# Side-chain choices in a minibinder against a Pseudomonas NTF2 family protein

The starting design is a 93-residue minibinder that rests on a largely helical surface of its target, a nuclear transport factor 2 family protein from Pseudomonas.

Target sequence: MSRKQTAEDKIAKVLDSYHAYLKEWKYDEKKSLFSSGGWVFKGKNHTAHEMNSKILARRNQDVQKILKITSESNAGTGDTSLSAQ

Starting design: LRELASIQFVSKKRFIEITGYLDDDGNLIARIEEIDPLTSRPKRLATVKVKGAKPKEMRRALKRVLIARLGMEEEFAEQQAYALADLVRAELQ

Predicted complex (target, then binder):
């Protein structure tokens, strides 16, 4: 009963966290042509390529979390008492 | 079609990928897809085409489509449109 809801809750938290991370990036159009870039994250400027690389890396980490949550939920639908001690 | 750049984000619990292209006539195209995180299979949601290699016009059109077709919040749609347009502009020089 609660195991499936727990997995869905964990996935929702991962997706909410990823969405919040995406919203931390801000664009400063005036600085977009500078070599330091116009994308601001935690007070530091980044180029479009630097920003995109960091977002992709975060996405891949979050996809891995979702895959793990899904795998553990499927494995646990039968019997979760078979731990190796 | 010549691929210039792509961005990825999540919206309404869906993984979204938007890829910018330049066609043979010099027009910019943005293809919007939903990606299944378990299989990596894409599902096309919409396509935006603007005449000429004009990243600002692509940004404006993309923002409108993201709001109208995907129901995205305006500020977030604008941010994603800027992200793709900035990457596309850098690729075009």
């Amino acid at each position: 009963m609660s195991r499936k809801q727990t997995a869905e809750d964990k996935i929702a938290k991962v997706l909410d966290s990823y969405h919040a991370y995406l919203k931390e990036w801000k664009y400063d159009e005036k600085k977009s042509l500078f070599s330091s870039g116009g994308w601001v994250f935690k007070g530091k400027n980044h180029t479009a390529h630097e920003m995109n690389s960091k977002i992709l890396a975060r996405r891949n980490q979050d996809v891995q979390k979702i895959l793990k949550i899904t795998s553990e939920s499927n494995a646990g639908t039968g019997d979760t008492s078979l731990s190796a001690q | 079609l010549r691929e210039l750049a792509s961005i990825q984000f999540v919206s309404k619990k869906r993984f979204i990928e938007i890829t910018g292209y330049l066609d043979d006539d010099g027009n910019l195209i943005a293809r919007i897809e939903e990606i299944d995180p378990l299989t990596s299979r894409p599902k096309r949601l919409a396509t935006v085409k603007v005449k000429g290699a004009k990243p600002k016009e692509m940004r404006r059109a993309l923002k409108r489509v993201l709001i109208a077709r995907l129901g995205m919040e305006e500020e977030f749609a604008e941010q994603q449109a800027y992200a793709l347009a900035d990457l596309v502009r850098a690729e075009l020089q």

On the binder's first two strands, V10 and F15 lie against target L15 and Y18, while Q8 rests on target R59. Its second helix places F76 on target H19, L22 and K23, then runs past target W39 toward A48 and N52. Binder K13, E73 and E75 form salt bridges with target D16, K23 and K26, respectively.

All structures and effects described here come from computation, not experiment. Each candidate is a mutation of the incumbent, the best design so far, and is compared with it.

## D86->F

D86->F appears strongly detrimental to predicted binding. In the binder's second helix, D86 hydrogen-bonds to target W39 and lies against Y27 and A48. With phenylalanine, no reliable bound arrangement emerges. The ring cannot accept that hydrogen bond and may be too bulky for the space, so D86 stays.

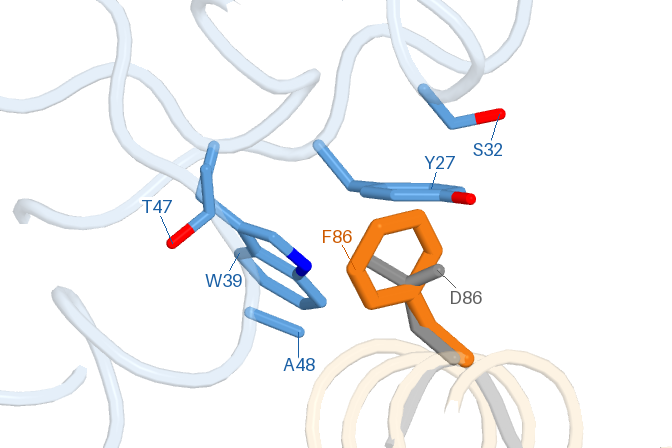
D86->F is laid onto the earlier design's pose near target Y27, W39 and A48, with the old side chain gray, the new one orange and target residues blue. In every panel, a dashed line is a polar contact in that particular model; the text goes by what most predictions agree on, which may be fewer bonds.

## K13->L

The K13->L variant's affinity is estimated to be far lower than the incumbent's. This binder loop lysine touches target L15 and pairs with D16. Leucine keeps the former contact but loses the salt bridge, and binder F15 comes away from target L15, Y18 and R59. A new hydrogen bond from binder Q79 to the target W25 backbone does not compensate. The charge pair may help seat the neighboring strand, and lysine is retained.

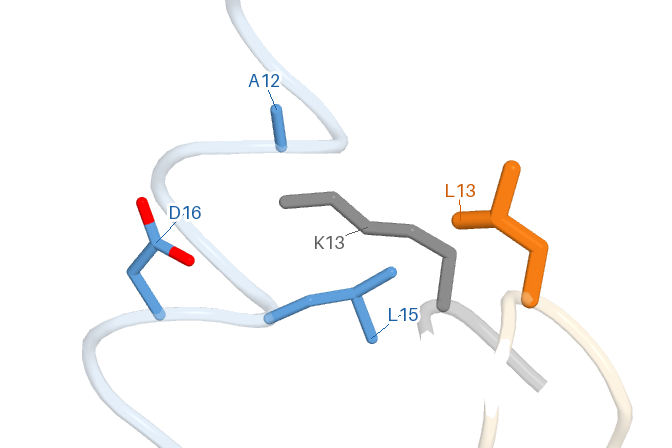
K13->L is shown beside target A12, L15 and D16.

## R89->K

If the binder takes on R89->K, its engagement with the target will likely be preserved. R89, late in the second helix, only grazes target Y27, S32 and L33, and lysine makes no lasting contact. Binder Q79 again gains a hydrogen bond to the target W25 backbone. Exchanging positive side chains at the rim seems to matter little, and the incumbent stands.

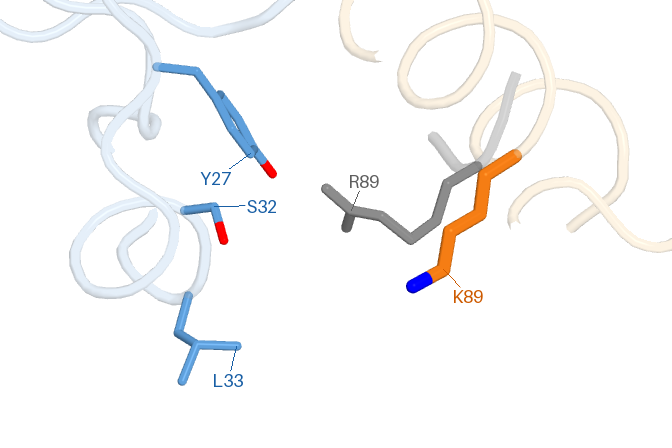
R89->K is shown with target Y27, S32 and L33.

## Q79->G

Applied to the incumbent, Q79->G is predicted to disfavor binding strongly. Q79 reaches from the binder's second helix to hydrogen-bond with the backbone of target L22. The glycine variant cannot be placed on the target with confidence. Glycine removes the bonding group and also tends to destabilize helices, and either effect could be responsible. The mutation is dropped.

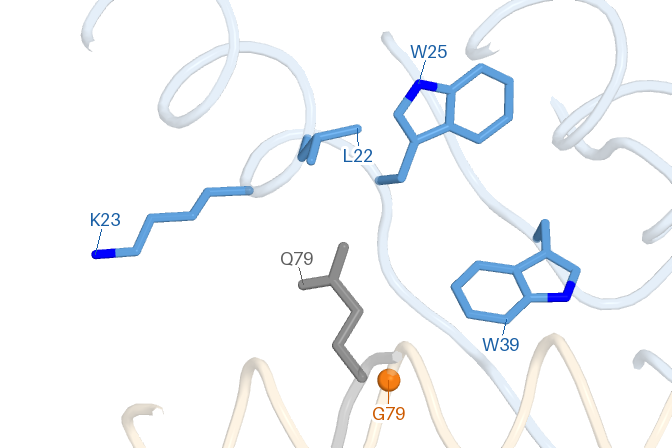
Q79->G is shown near target L22, K23, W25 and W39.

## Y82->F

Y82->F appears detrimental to predicted binding. Y82, in the binder's second helix, lies against target Y27, E29 and W39. Phenylalanine keeps both aromatic neighbors but loses E29. Since only the hydroxyl is removed, the polar tip of tyrosine probably suits the acidic edge of this patch. Y82 remains.

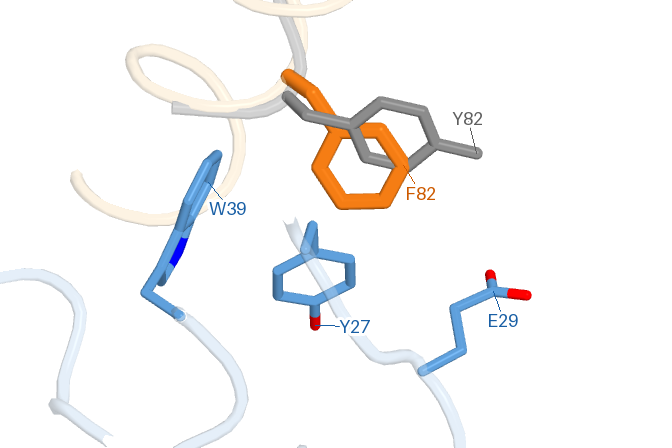
Y82->F is shown among target Y27, E29 and W39.

## L87->Q

The L87->Q variant's affinity is estimated to fall far below the incumbent's. From the binder's second helix, L87 nestles against target A48, H49 and N52. Glutamine yields no dependable model of the complex. Although the histidine and asparagine are polar, their surfaces may be better covered by a compact hydrocarbon than by an amide that needs hydrogen-bond partners. Leucine is kept.

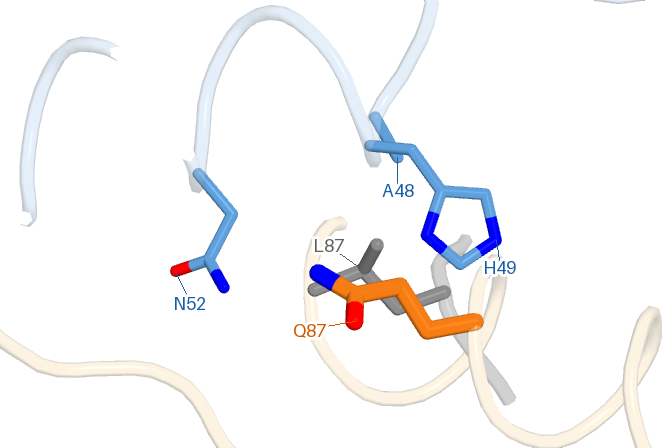
L87->Q is shown facing target A48, H49 and N52.

## V10->A

If the binder takes on V10->A, its engagement will likely be severely impaired. V10, on the binder's first strand, sits against target L15, Y18 and H19. Alanine still touches L15 and Y18 but meets H19 through a backbone hydrogen bond. Elsewhere, the binder Q8 backbone bonds to target Y18, and binder F9 and P37 reach target L22 and I66, respectively. These additions apparently cannot replace valine's nonpolar bulk, and the candidate is set aside.

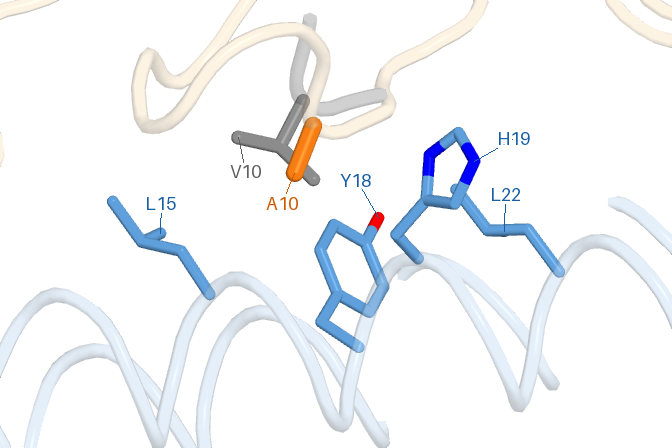
V10->A is shown against target L15, Y18, H19 and L22.

## A83->L

Applied to the incumbent, A83->L is predicted to favor binding. Alanine at this position in the binder's second helix reaches only target W39. Leucine keeps that contact and extends to A48 and M51, probably filling a hydrophobic hollow that the methyl group leaves open. Binder Q79 also bonds to the target W25 backbone, but that occurs in unimproved candidates too, making the added packing the likelier explanation. This candidate becomes the incumbent, and L83 is carried forward.

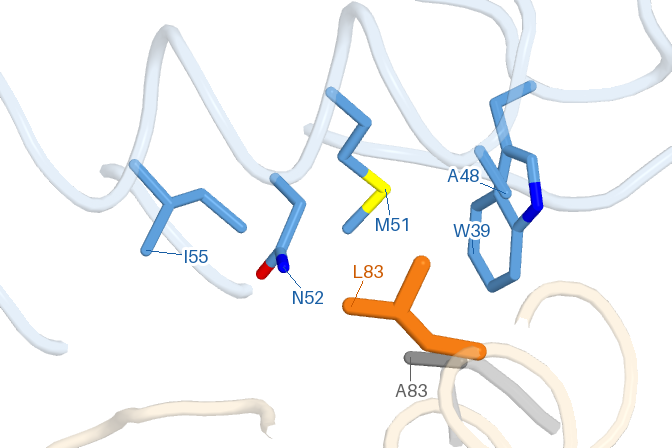
A83->L is shown with target W39, A48, M51, N52 and I55.

## L87->Y

L87->Y appears highly detrimental to predicted binding. Binder L87 still contacts target A48, H49 and N52, whereas the tyrosine variant finds no convincing position on the target. A long, rigid ring may not fit where leucine does, so the A83->L design remains the incumbent.

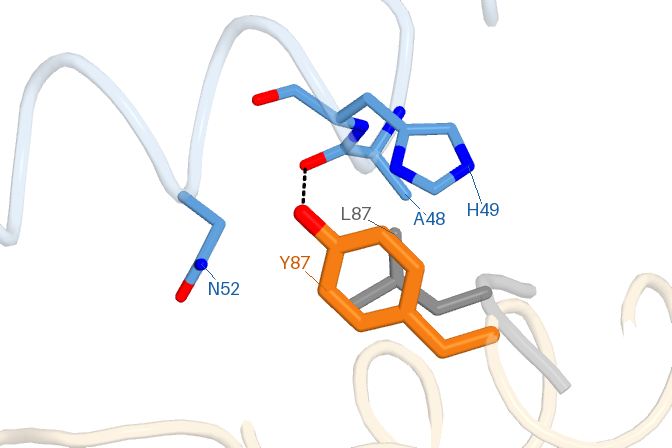
L87->Y is shown next to target A48, H49 and N52.

## L87->I

The L87->I variant's affinity is estimated to be lower than the incumbent's. Isoleucine holds on to target A48 and N52 but no longer reaches H49. It matches leucine in size and hydrophobicity, yet branches closer to the backbone, which suggests that this site is sensitive to shape. The change is not adopted.

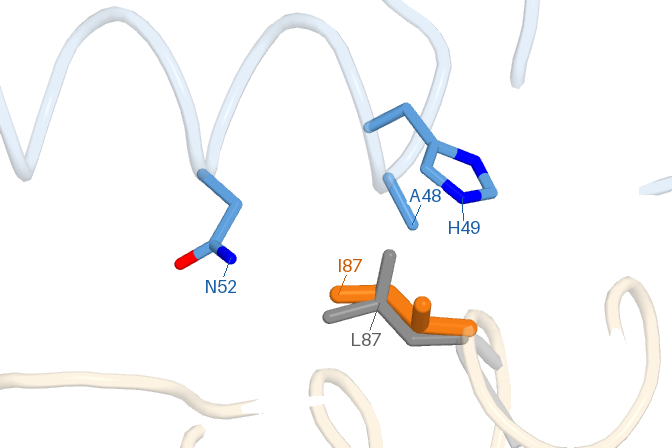
L87->I is shown alongside target A48, H49 and N52.

## L87->M

If the binder takes on L87->M, its engagement will likely be greatly weakened. Methionine touches target A48, H49 and N52 just as leucine does, so the local contacts do not explain the result. Binder Q79 gains target M51 and binder D86 gains target Y27. Farther away, however, binder V10 loses target H19, binder F15 loses target L15, and the salt bridge from binder K13 to target D16 breaks. The flexible side chain may seat the whole binder differently. L87 stays.

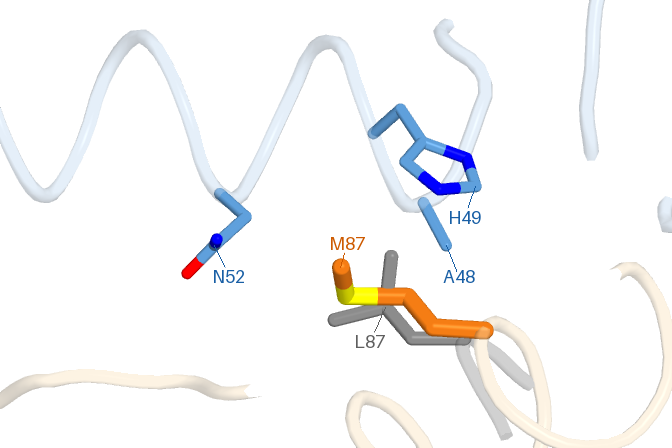
L87->M is shown near target A48, H49 and N52.

## D86->F in the L83 background

Applied to the current incumbent, D86->F is again predicted to disfavor binding strongly. Binder D86 here hydrogen-bonds to target W39 and touches A48, and phenylalanine once more leaves the bound arrangement unresolved. Added packing from nearby binder L83 apparently does not relieve the need for a small polar group, so aspartate is retained.

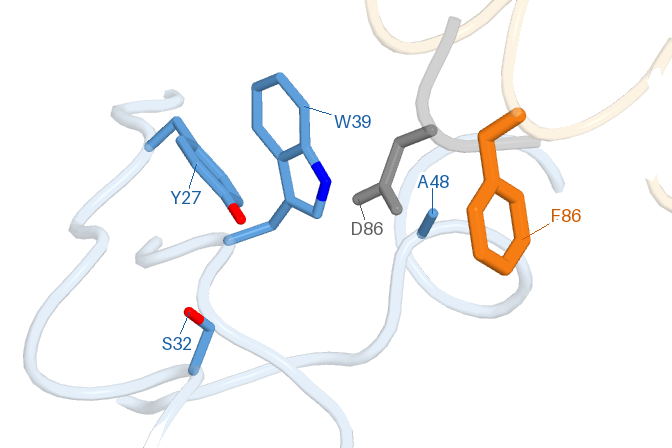
D86->F is shown with target Y27, S32, W39 and A48.

## Q8->A

Q8->A appears inconsequential for predicted binding. On the binder's first strand, glutamine and alanine both touch target R59. Binder E17 gains a salt bridge with that arginine and binder L38 meets target T70, while binder V10 and K13 lose their packing with target H19 and L15, respectively. Either the glutamine amide contributes little or these shifts offset its loss. The incumbent is unchanged.

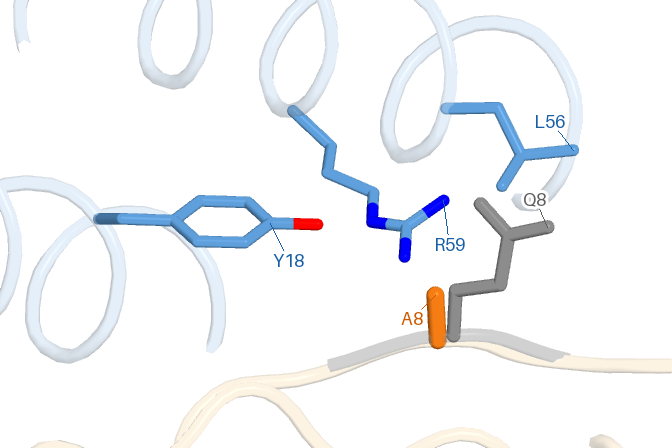
Q8->A is shown near target Y18, L56 and R59.

## V10->S

The V10->S variant's affinity is estimated to be below the incumbent's. Serine keeps the contact with target Y18 and the backbone hydrogen bond to H19 that valine makes in this incumbent. It trades packing against target L15 and H19 for hydrogen bonds to their backbones. Binder Q8, P37 and L38 gain contacts, while binder K13 loses target L15. As with alanine, the smaller side chain probably covers this nonpolar patch less well, and valine is kept.

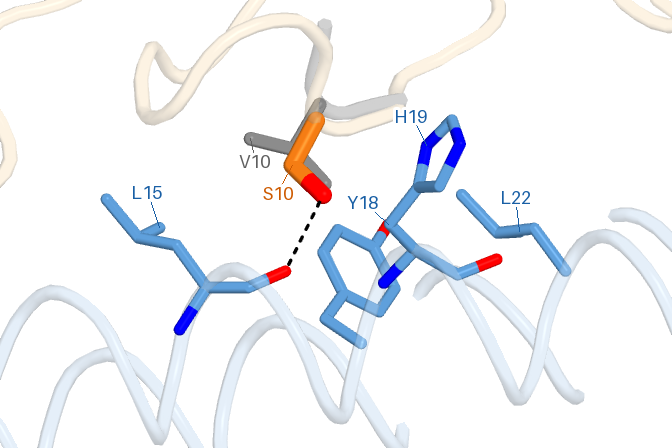
V10->S is shown against target L15, Y18, H19 and L22.

## R89->W

If the binder takes on R89->W, its engagement will likely be about the same. Where arginine skims target Y27, S32 and L33, tryptophan rests on target F34. An aromatic contact at this peripheral position may be too exposed to add much. R89 remains in place.

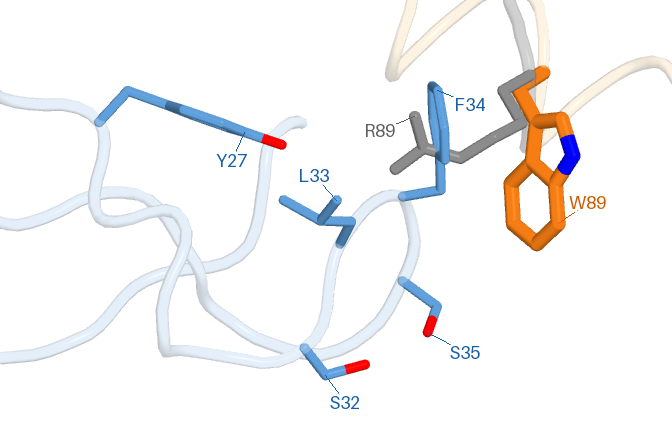
R89->W is shown with target Y27, S32, L33, F34 and S35.

## Q8->F

Applied to the incumbent, Q8->F is predicted to favor binding. Phenylalanine retains glutamine's contact with target R59 and adds L56, although binder V10 stops packing against target H19. An aromatic ring can cover both a leucine and the long face of an arginine. Since alanine here is neutral, the gain plausibly comes from this added coverage. The candidate becomes the incumbent.

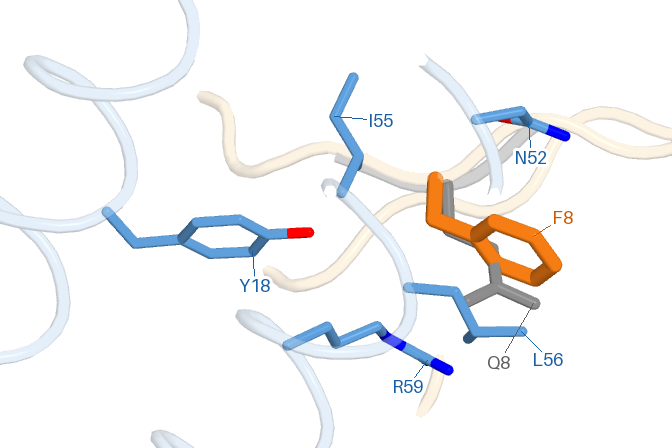
Q8->F is shown among target Y18, N52, I55, L56 and R59.

## The resulting design

The best design overall carries A83->L + Q8->F. It is predicted to bind better than the starting design, and its interface is modelled with confidence.

Final sequence: LRELASIFFVSKKRFIEITGYLDDDGNLIARIEEIDPLTSRPKRLATVKVKGAKPKEMRRALKRVLIARLGMEEEFAEQQAYLLADLVRAELQ

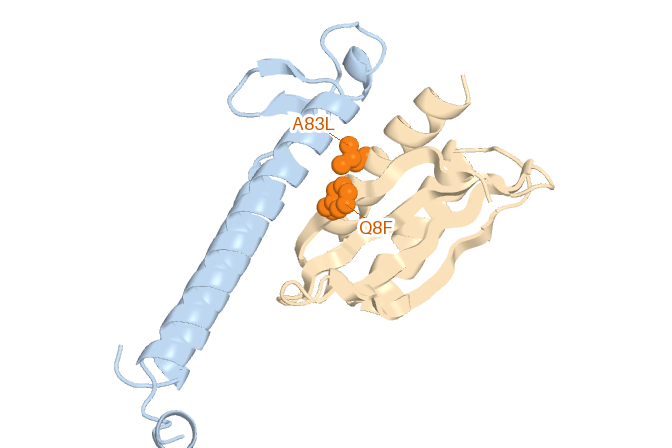
The whole final complex is shown with the target pale blue, the binder pale orange and the side chains that differ from the start as orange spheres.

## What this target wants from a binder

The predictions favor larger hydrophobic side chains where there is room beside existing contacts: phenylalanine at binder position 8, over target L56 and R59, and leucine at 83, against target W39, A48 and M51. They also favor keeping binder V10 on target L15 and Y18, and binder L87 on target A48, H49 and N52. Binder F15 and F76 provide broad nonpolar contacts throughout the starting and final interfaces, though neither is varied here.

The preferred polar groups are binder K13 for target D16, binder Q79 for the target L22 backbone, and binder D86 for target W39. At binder position 82, beside target Y27 and W39, tyrosine is favored over phenylalanine. Position 89 tolerates both lysine and tryptophan without predicted gain.

The computed results argue against shrinking binder V10, stripping the polar groups from these positions, or replacing binder L87, even with a similar hydrophobic residue. They favor added bulk only where it fits and leaves the existing polar partnerships intact.